The target is a protein-serine/threonine phosphatase, or possibly one domain of it. Its binding site consisted of a short helical stretch and neighbouring loops, where aromatic and aliphatic side chains lay among charged ones. All structures and binding outcomes here came from a computational model, and none was measured experimentally.

Target sequence: MKGLFLTHCGQVRNHNEDAGGVFENKSKQPIAIIADGMGGHQAGDVASMLAVDNIKNRWEETEQVENTDEIEQWFQQTIKETNEQIFQKSQENKQLEGMGTTLVAVVIIGDSLTIAHIGDSRLYIARGSQVEQLTEDHSFVNELVKRGEITEGDAEVHPYKNYIIRALGTDAKVDTDVKTLTWQAGDRLLLCSDGLSDKLSQTELAQHITADNEMDEIGRQLVDLANQRGGEDNISLILITHDGSGSEAGEPA

Starting binder, 64 residues: SEGKKELEQMKKEVEEIDPILAKLIQKAIDNGADEKDYREYVRLFKAFMKRNQNALRKIFKKQQ

In silico complex, binder last:
């Protein structure tokens, strides 16, 4: 399995408060993480970096894991501890008050995906010519749609469309969506912050990530297009291919 | 109901500061079917305001 992480500040922001990467434990089992930080005075990059660093370090300490229930419990415990660390730091430093981050992460064990998610950063799976969002946004407008108060069309243009209702580190406790799914040879994963998904439709994402191109070319095209469409936010993505038809050795130059 | 009364108080607190939010709260008051619905709306609006307090702090600061 091969993973590509790309991040870009965008065209408007002065700082990049996204963090992420692809990391391996002692048995080379991968975790992919994106965190989209929030808070004034650059506190968002403190929150996102703490989230990624703690989860990365805890994953790197594990050895071979085979049981997906164990991975789900590991996510719940690790994210609970990460939330506590970010929240405690925000209480100790007034400049960091209210800091927090989104989180989208996936552990890949053979054909199993174990996903953890808080906020509106997303995980998509591409199979054949189709793409499906595997996470459900923890956004204010999404809750209004689910309750029938506004339509999906209303949500897309709502003044509060970018407001989340759940974040890591902003409270003493946090609820994490954790689930396990399967994937197969030929599947691709896209993790992203909303700087990408606000600029490209699911149809456009499908067109790019299912193309027979190298992952770094696909990733560069996605970032460039988000920037061409304004680039108002930080833009981060991870691309992952099952059984590596996009490996460095086989990719077009 | 207690949930409905709490929504009415929340609307009052924000209506001069954030009329979009006040309209959404009023719509929830009008749409609620029972106490369970009102309590769920209370949870939703509290979560929204808590997450977005930086924007609300700017609004409150200008009022003072």
């Amino acid at each position: 399995m091969k993973g590509l992480f790309l991040t870009h500040c965008g065209q408007v922001r002065n700082h990049n408060e996204d963090a992420g990467g692809v990391f391996e434990n002692k048995s080379k089992q991968p975790i992919a993480i994106i965190a989209d930080g929030m808070g004034g005075h650059q506190a968002g990059d403190v929150a996102s970096m703490l989230a990624v660093d703690n989860i990365k370090n805890r994953w790197e300490e594990t050895e071979q894991v085979e049981n997906t229930d164990e991975i789900e419990q590991w996510f719940q415990q690790t994210i609970k501890e990460t939330n506590e660390q970010i929240f405690q730091k925000s209480q100790e430093n007034k400049q960091l008050e209210g800091m927090g981050t989104t989180l989208v992460a996936v552990v890949i064990i053979g054909d199993s995906l174990t996903i953890a998610h808080i906020g509106d950063s997303r995980l998509y799976i591409a199979r054949g010519s189709q793409v499906e969002q595997l996470t459900e946004d923890h956004s204010f407008v999404n809750e209004l749609v689910k309750r029938g108060e506004i339509t999906e069309g209303d949500a897309e243009v709502h003044p509060y469309k970018n407001y989340i209702i759940r974040a890591l580190g902003t409270d003493a406790k946090v609820d994490t969506d954790v689930k396990t799914l399967t994937w197969q040879a030929g599947d691709r994963l896209l993790l992203c912050s909303d700087g990408l998904s606000d600029k490209l439709s699911q149809t456009e994402l499908a067109q790019h990530i299912t193309a027979d191109n190298e992952m770094d070319e696909i990733g560069r095209q996605l970032v460039d297009l988000a920037n061409q469409r304004g680039g108002e936010d930080n833009i981060s993505l991870i691309l992952i291919t099952h059984d590596g038809s996009g490996s460095e050795a086989g990719e077009p130059a | 109901s207690e949930g409905k009364k709490e929504l009415e108080q929340m609307k009052k607190e924000v209506e001069e500061i954030d009329p979009i939010l006040a309209k959404l709260i009023q719509k929830a008051i009008d749409n609620g079917a029972d106490e369970k619905d009102y309590r769920e709306y209370v949870r939703l609006f509290k979560a929204f305001m808590k997450r977005n307090q930086n924007a609300l702090r700017k609004i409150f600061k200008k009022q003072q």

At the start, binder I20 and L24 on helix 2 and L44, F45 and F48 on helix 3 covered a hydrophobic patch around target F140 and Y160. At its edges, binder E40 formed a salt bridge with target R147, as did binder K50 and R51 with target D171.

## Design 1

A33K/A55R was predicted to be neutral, and the starting binder remained the current lead. Binder position 33, in a loop, had no persistent contact before or after. On helix 3, A55 had only grazed target Y163, whereas arginine packed against and hydrogen-bonded to target Y160 and Y163. These added contacts brought no evident benefit.

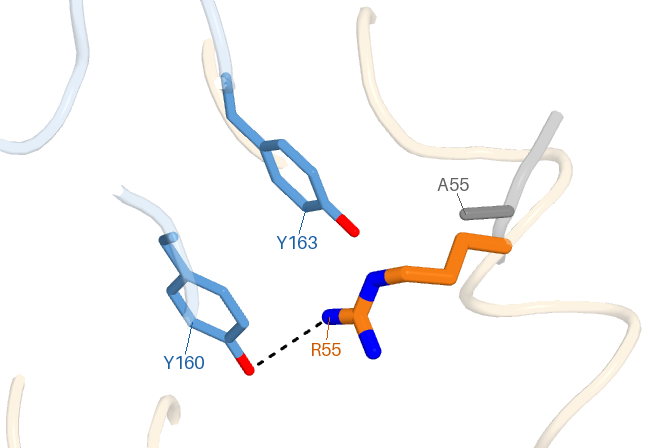
A55R beside target Y160 and Y163, with the old side chain gray, the new one orange and target residues blue. Only one of the repeated predictions is pictured each time, with dashes for its possible hydrogen bonds; the text follows the consensus of the predictions, so the two can differ.

## Design 2

I20Y/A55R gave a predicted loss and was set aside. Binder I20 had rested on target P159 and Y160, but the tyrosine only brushed Y160. Binder R55 packed on target Y163 without hydrogen bonding. Binder L24 also left target L144, so looser helix 2 packing may have outweighed a new salt bridge from binder D37 to target R147.

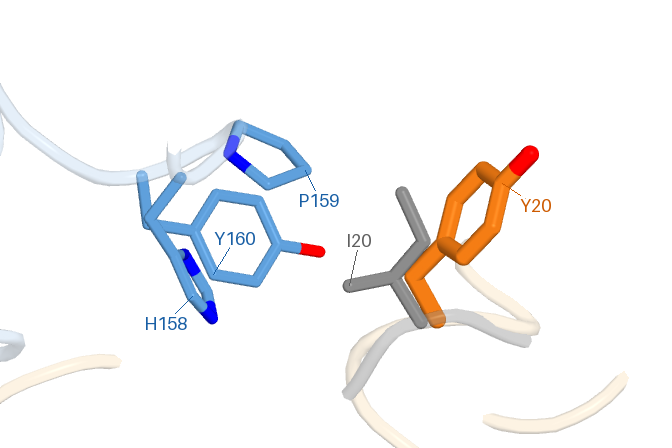
I20Y near target H158, P159 and Y160.

## Design 3

D18A/I20Y/R51V produced a large predicted gain and became the current lead. D18A removed a binder loop's hydrogen bond to target Y160. This time binder Y20 lay against target H158, P159 and Y160 and hydrogen-bonded to H158. R51V gave up polar links to target T170 and D171, kept packing on target I165 and R166, and added I164.

A compact hydrophobic side chain plausibly suited this partly aliphatic surface. No edit was isolated, and the contrast with design 2 suggested that the tyrosine's fit depended on its context.

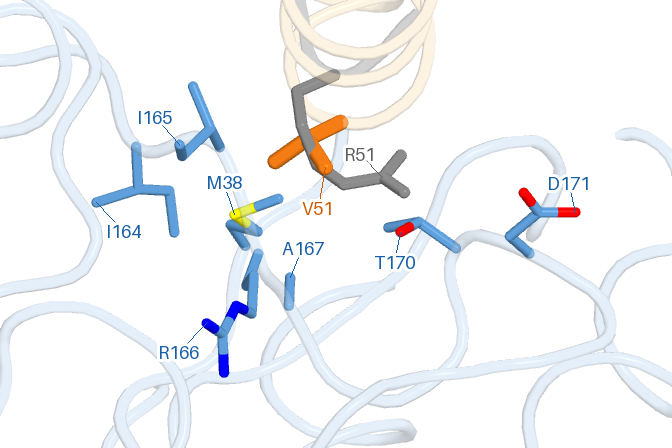
R51V among target M38, I164, I165, R166, A167, T170 and D171.

## Design 4

With Y41K/A55R came a predicted gain, and both edits joined the current lead. Binder Y41, on helix 3, had packed on target R147 and E149 and hydrogen-bonded to E149, while lysine hardly reached either. Binder R55 added a hydrogen bond to the existing packing on target Y163, and binder V51 gained target A167. Arginine can lie along a tyrosine ring while donating a hydrogen bond, but A55R had brought no gain in designs 1 and 2, so any benefit probably depended on the other edits.

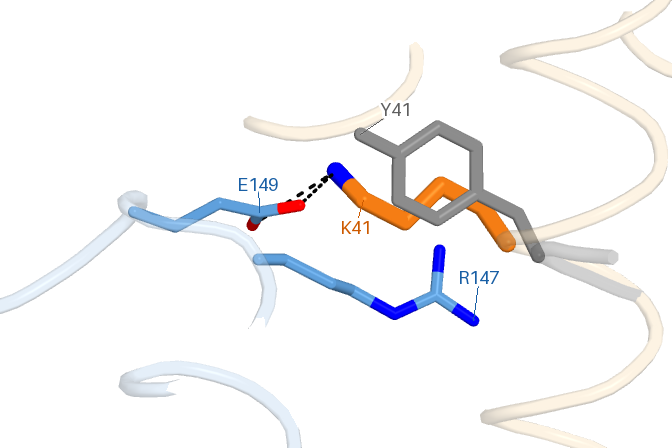
Y41K beside target R147 and E149.

## Design 5

E40M/F48Q/L56E, all on helix 3, was predicted to be strongly deleterious and was rejected. The binder adopted a different pose, with its M40 against target D171 and the salt bridge to target R147 gone. Binder Q48 traded the phenylalanine's contacts with target F140, Y160 and I165 for M38 and I164. Binder E56 lost the leucine's packing on target Y160 and Y163. Polar groups probably served this hydrophobic face poorly.

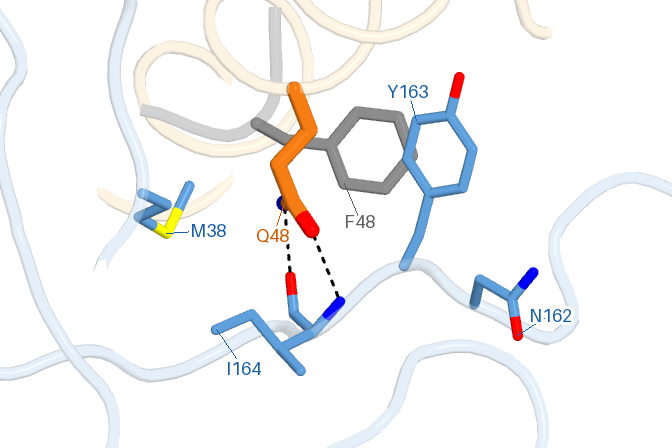
F48Q with target M38, N162, Y163 and I164, the old binder laid onto the new pose.

## Design 6

R43D/N52V led to a large predicted loss, leaving the current lead in place. The model could not place this binder reliably. On helix 3, R43 had made no lasting contact, but N52 had packed on target Y163 and hydrogen-bonded to the backbone of target I164. A valine side chain cannot make that bond, although the charge reversal at 43 may also have mattered.

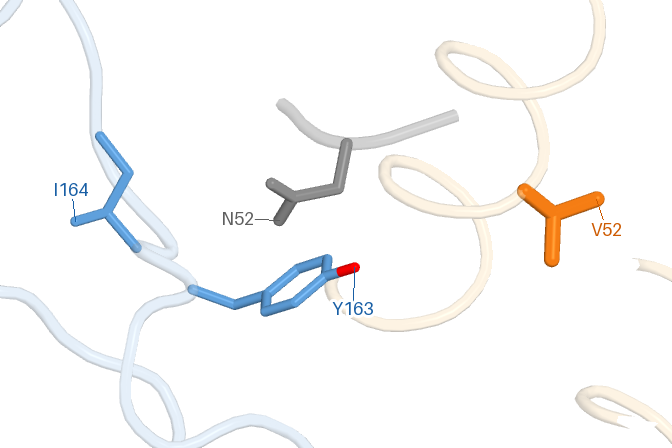
N52V near target Y163 and I164, the variant laid onto the earlier design's pose.

## Design 7

L24S/F48M/N52S was expected to hurt severely and was discarded. Again no dependable pose emerged. Binder L24 had covered target F140 and Y160, and binder F48 had touched these along with Y163 and I165. Losing the leucine's bulk, the aromatic ring and the reach of binder N52 together may have removed too much of the central interface.

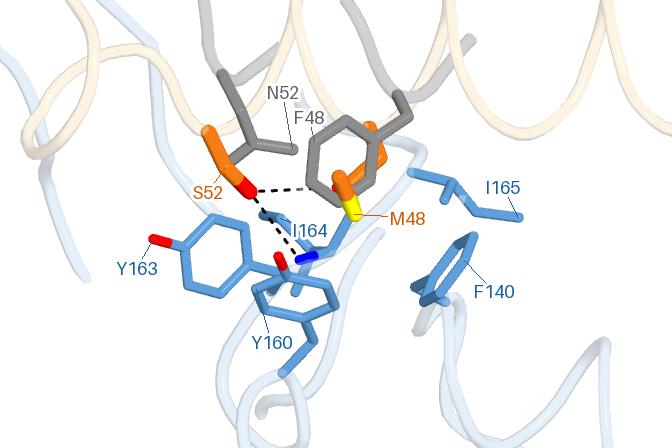
F48M and N52S with target F140, Y160, Y163, I164 and I165.

## Design 8

For K41F/V51G/R55K, the predicted loss was large, and the edits were dropped. The pose shifted, and binder F41 found no stable partner. Binder V51 had nestled against target M38 and I164 through A167, whereas glycine only skimmed M38 and I164. Binder K55 still packed on target Y163 but hydrogen-bonded to the backbone of target N162 instead. Glycine probably left a gap and may have weakened helix 3.

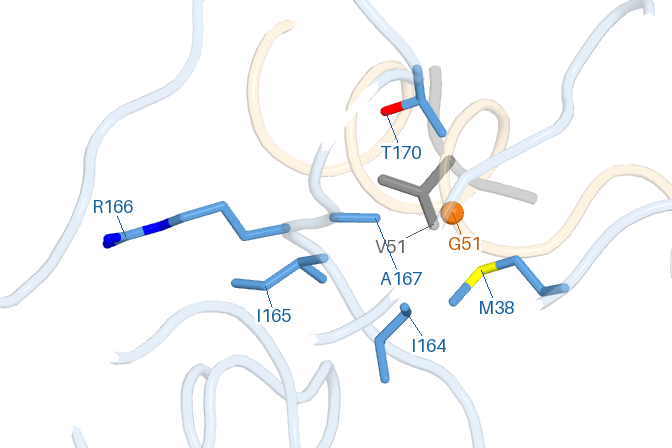
V51G among target M38, I164, I165, R166, A167 and T170.

## Design 9

Y20F/L21M/R55Y was predicted to be highly deleterious and was not kept. Binder F20 retained the tyrosine's packing on target H158, P159 and Y160. Its neighbour M21 added target F140 to the leucine's contact with Y160. Binder Y55 packed on target Y160 and Y163 and hydrogen-bonded to Y160 rather than Y163. Binder N54 lost its bond to the backbone of target E97, but other bonds formed, and the contacts did not explain the result.

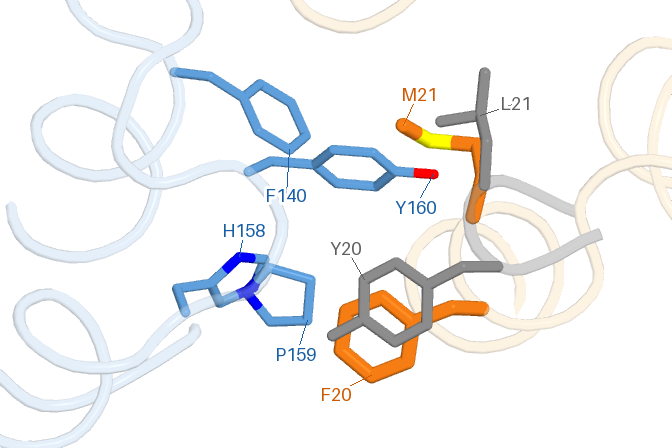
Y20F and L21M beside target F140, H158, P159 and Y160.

## Design 10

A predicted loss followed Y20L/Y38L/K58E, so the current lead stood. Binder L20 kept target P159 and Y160 but lost H158, perhaps for want of a broad ring. Binder position 38 stayed off the interface, and K58E removed a glancing contact with target G40. The salt bridge from binder K50 to target D171 and the hydrogen bond from binder R55 to target Y163 also disappeared.

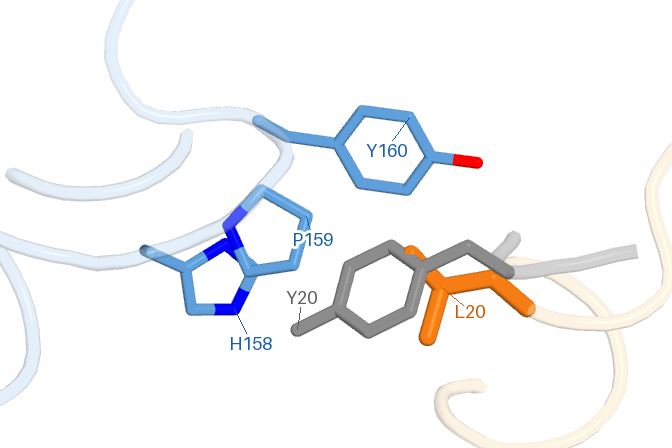
Y20L beside target H158, P159 and Y160.

## Design 11

E40Q/N54Y was expected to hurt and was not adopted. Binder Q40 hydrogen-bonded to target R147 but, being uncharged, could not keep the salt bridge. On helix 3, Y54 exchanged the asparagine's bond to the backbone of target E97 for packing on target G39 and G40. Binder F48 and V51 lost target I165 and A167, respectively, suggesting a less snug helix.

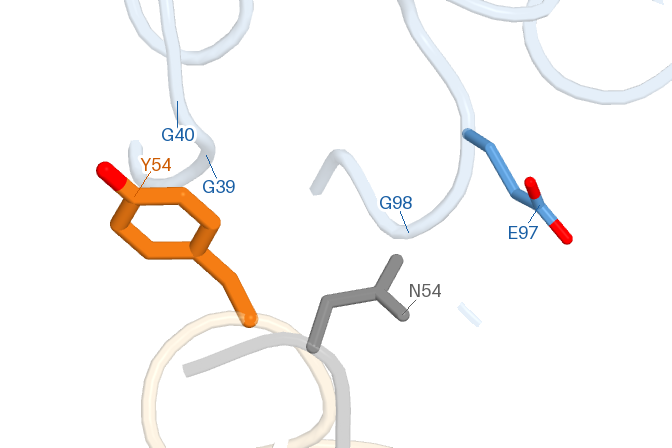
N54Y near target G39, G40, E97 and G98.

## Design 12

L24M/L56A incurred a large predicted loss and went no further. Binder M24 preserved packing on target F140 and Y160 and added H158. Binder A56 no longer reached target Y160 or Y163, and the adjacent R55 lost its hydrogen bond to Y163. Uncovering these tyrosines was a plausible cause, although the methionine could not be excluded.

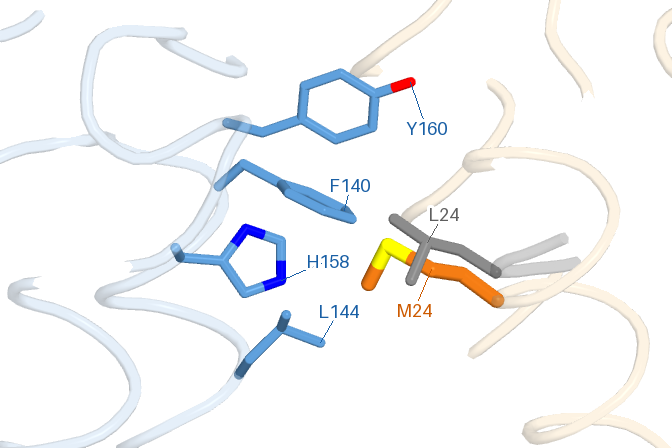
L24M with target F140, L144, H158 and Y160.

## Design 13

L21T/E40Q was predicted to be deleterious, and the current lead was retained. Binder T21 replaced leucine's packing on target Y160 with a hydrogen bond, which may not have repaid the lost hydrophobic contact. Binder Q40 again reduced the salt bridge with target R147 to a hydrogen bond. Binder D37 also approached target E149, a potentially repulsive pairing.

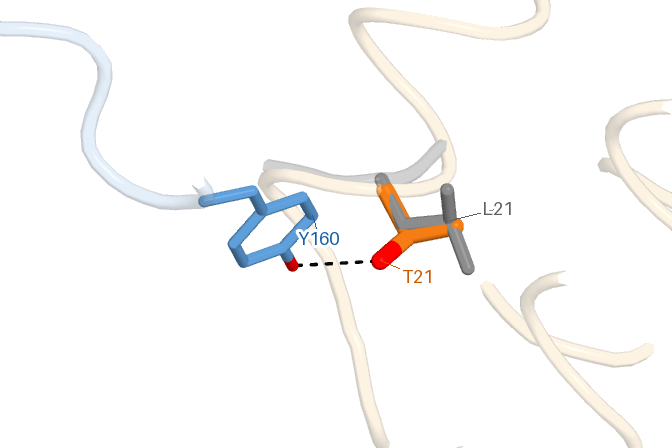
L21T beside target Y160.

## Design 14

Y20H/N54T brought a large predicted loss and was set aside. Binder H20 touched target P159 but lost H158 and Y160, so the smaller, more polar ring apparently covered this loop less well. Binder T54 gave up the bond to the backbone of target E97 and made only faint contacts nearby. A new salt bridge from binder R57 to target E97 did not compensate.

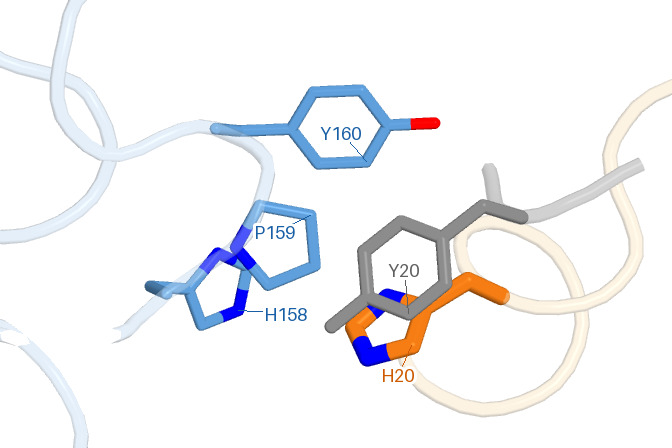
Y20H near target H158, P159 and Y160.

## Design 15

L21A/K41N was expected to hurt badly and was rejected. Binder A21 still touched target Y160 and added a backbone hydrogen bond, but offered less hydrophobic surface than leucine. Binder N41 hydrogen-bonded to target R147, which lysine had only grazed. Meanwhile, binder F48 lost target I165, V51 lost target A167, and R55 lost its bond to target Y163. These central losses may have outweighed the new bonds.

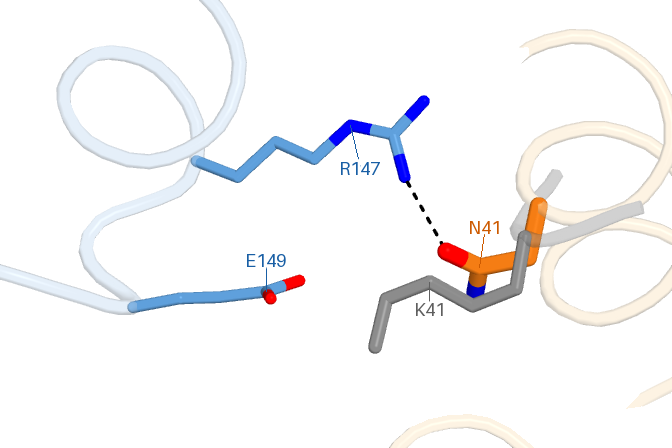
K41N beside target R147 and E149.

## Design 16

The model predicted a large loss for F48Y/K58E, and neither edit was kept. No reliable pose was found. Binder F48 had been surrounded by target F140, Y160, Y163 and I165, perhaps leaving no room or partner for a hydroxyl. The peripheral K58E had accompanied a milder loss in design 10, making F48Y the likelier cause.

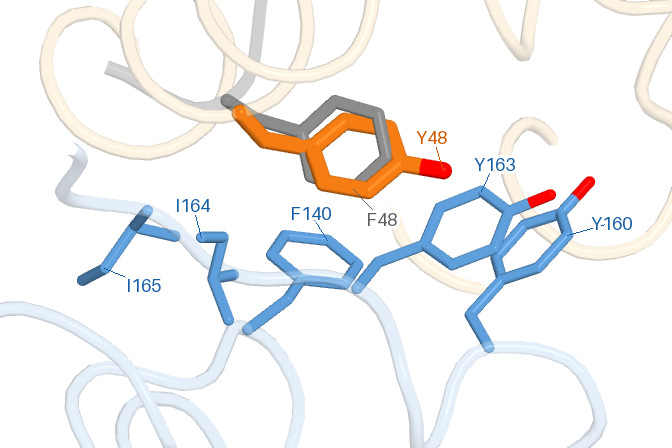
F48Y among target F140, Y160, Y163, I164 and I165.

## Design 17

K41N/F48I/R55V was predicted to be strongly deleterious and did not displace the current lead. Binder N41 again hydrogen-bonded to target R147. Binder I48 kept target F140 and Y163 but lost Y160 and I165, suggesting that a branched chain could not span the site as the ring had. Binder V55 lost the arginine's hydrogen bond and most of its contact with target Y163.

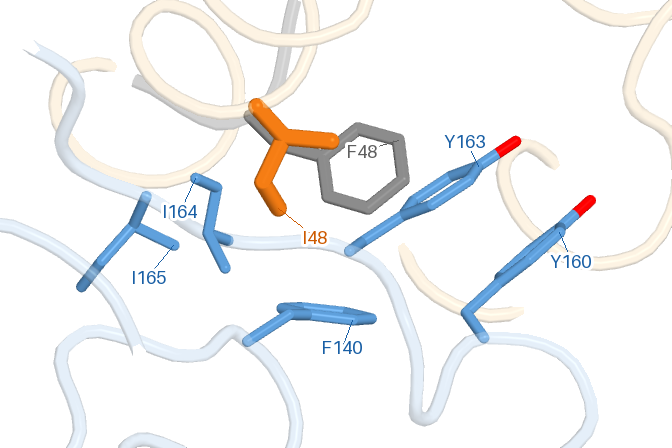
F48I among target F140, Y160, Y163, I164 and I165.

## Design 18

E40Q/F45W/V51Y resulted in a large predicted loss and was discarded. Binder Q40 lacked the salt bridge to target R147, and W45, on helix 3, packed on target F140 just as phenylalanine had. Binder Y51 reached target T170 but left M38. Binder Y20, L24 and F48 lost target H158, F140 and I165, respectively, as though the bulkier rings had pushed the helices off the surface.

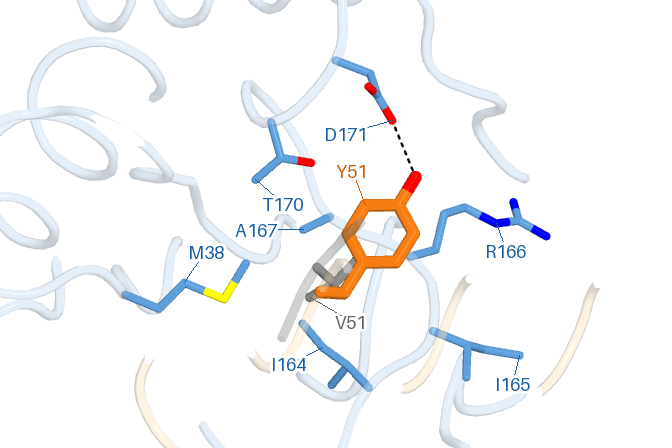
V51Y among target M38, I164, I165, R166, A167, T170 and D171.

## Resulting binder and site preferences

Design 4, carrying D18A/I20Y/Y41K/R51V/A55R, was the best overall, with a confidently modelled interface and a large predicted gain over the start.

Its sequence: SEGKKELEQMKKEVEEIAPYLAKLIQKAIDNGADEKDYREKVRLFKAFMKVNQNRLRKIFKKQQ

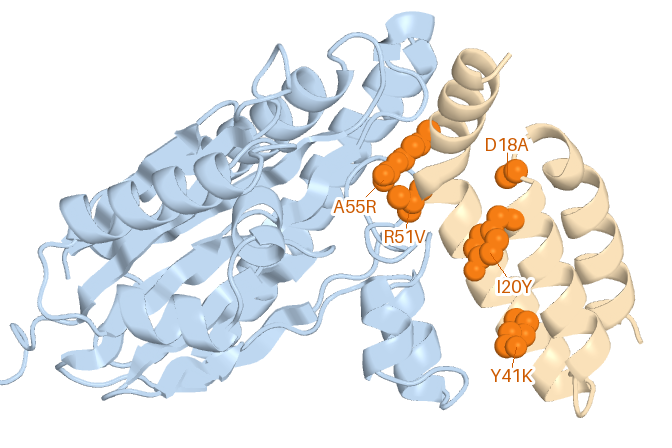
The whole final complex, with the target pale blue, the binder pale orange and side chains that differ from the start as orange spheres.

Because edits always came in groups, individual preferences remained inferences. The predictions favored close hydrophobic coverage of target F140, Y160, Y163 and I165, centred on binder F48 and supported by F45 and leucines at 21, 24, 44 and 56. They also favored a compact valine at binder 51, against target M38 and I164 through A167, and a tyrosine at binder 20, across target H158 through Y160.

Around this core, the preferred binder had E40 opposite target R147 and K50 opposite target D171. Its N52 and N54 amides bonded to the backbone of target I164 and E97, respectively, and R55 lay along target Y163.

The predictions argued against replacing binder F48, shrinking the interface leucines or making them polar, placing glycine or a bulky ring at 51, neutralizing E40, or giving up the two asparagines. Extra peripheral hydrogen bonds did not rescue designs whose central packing had thinned.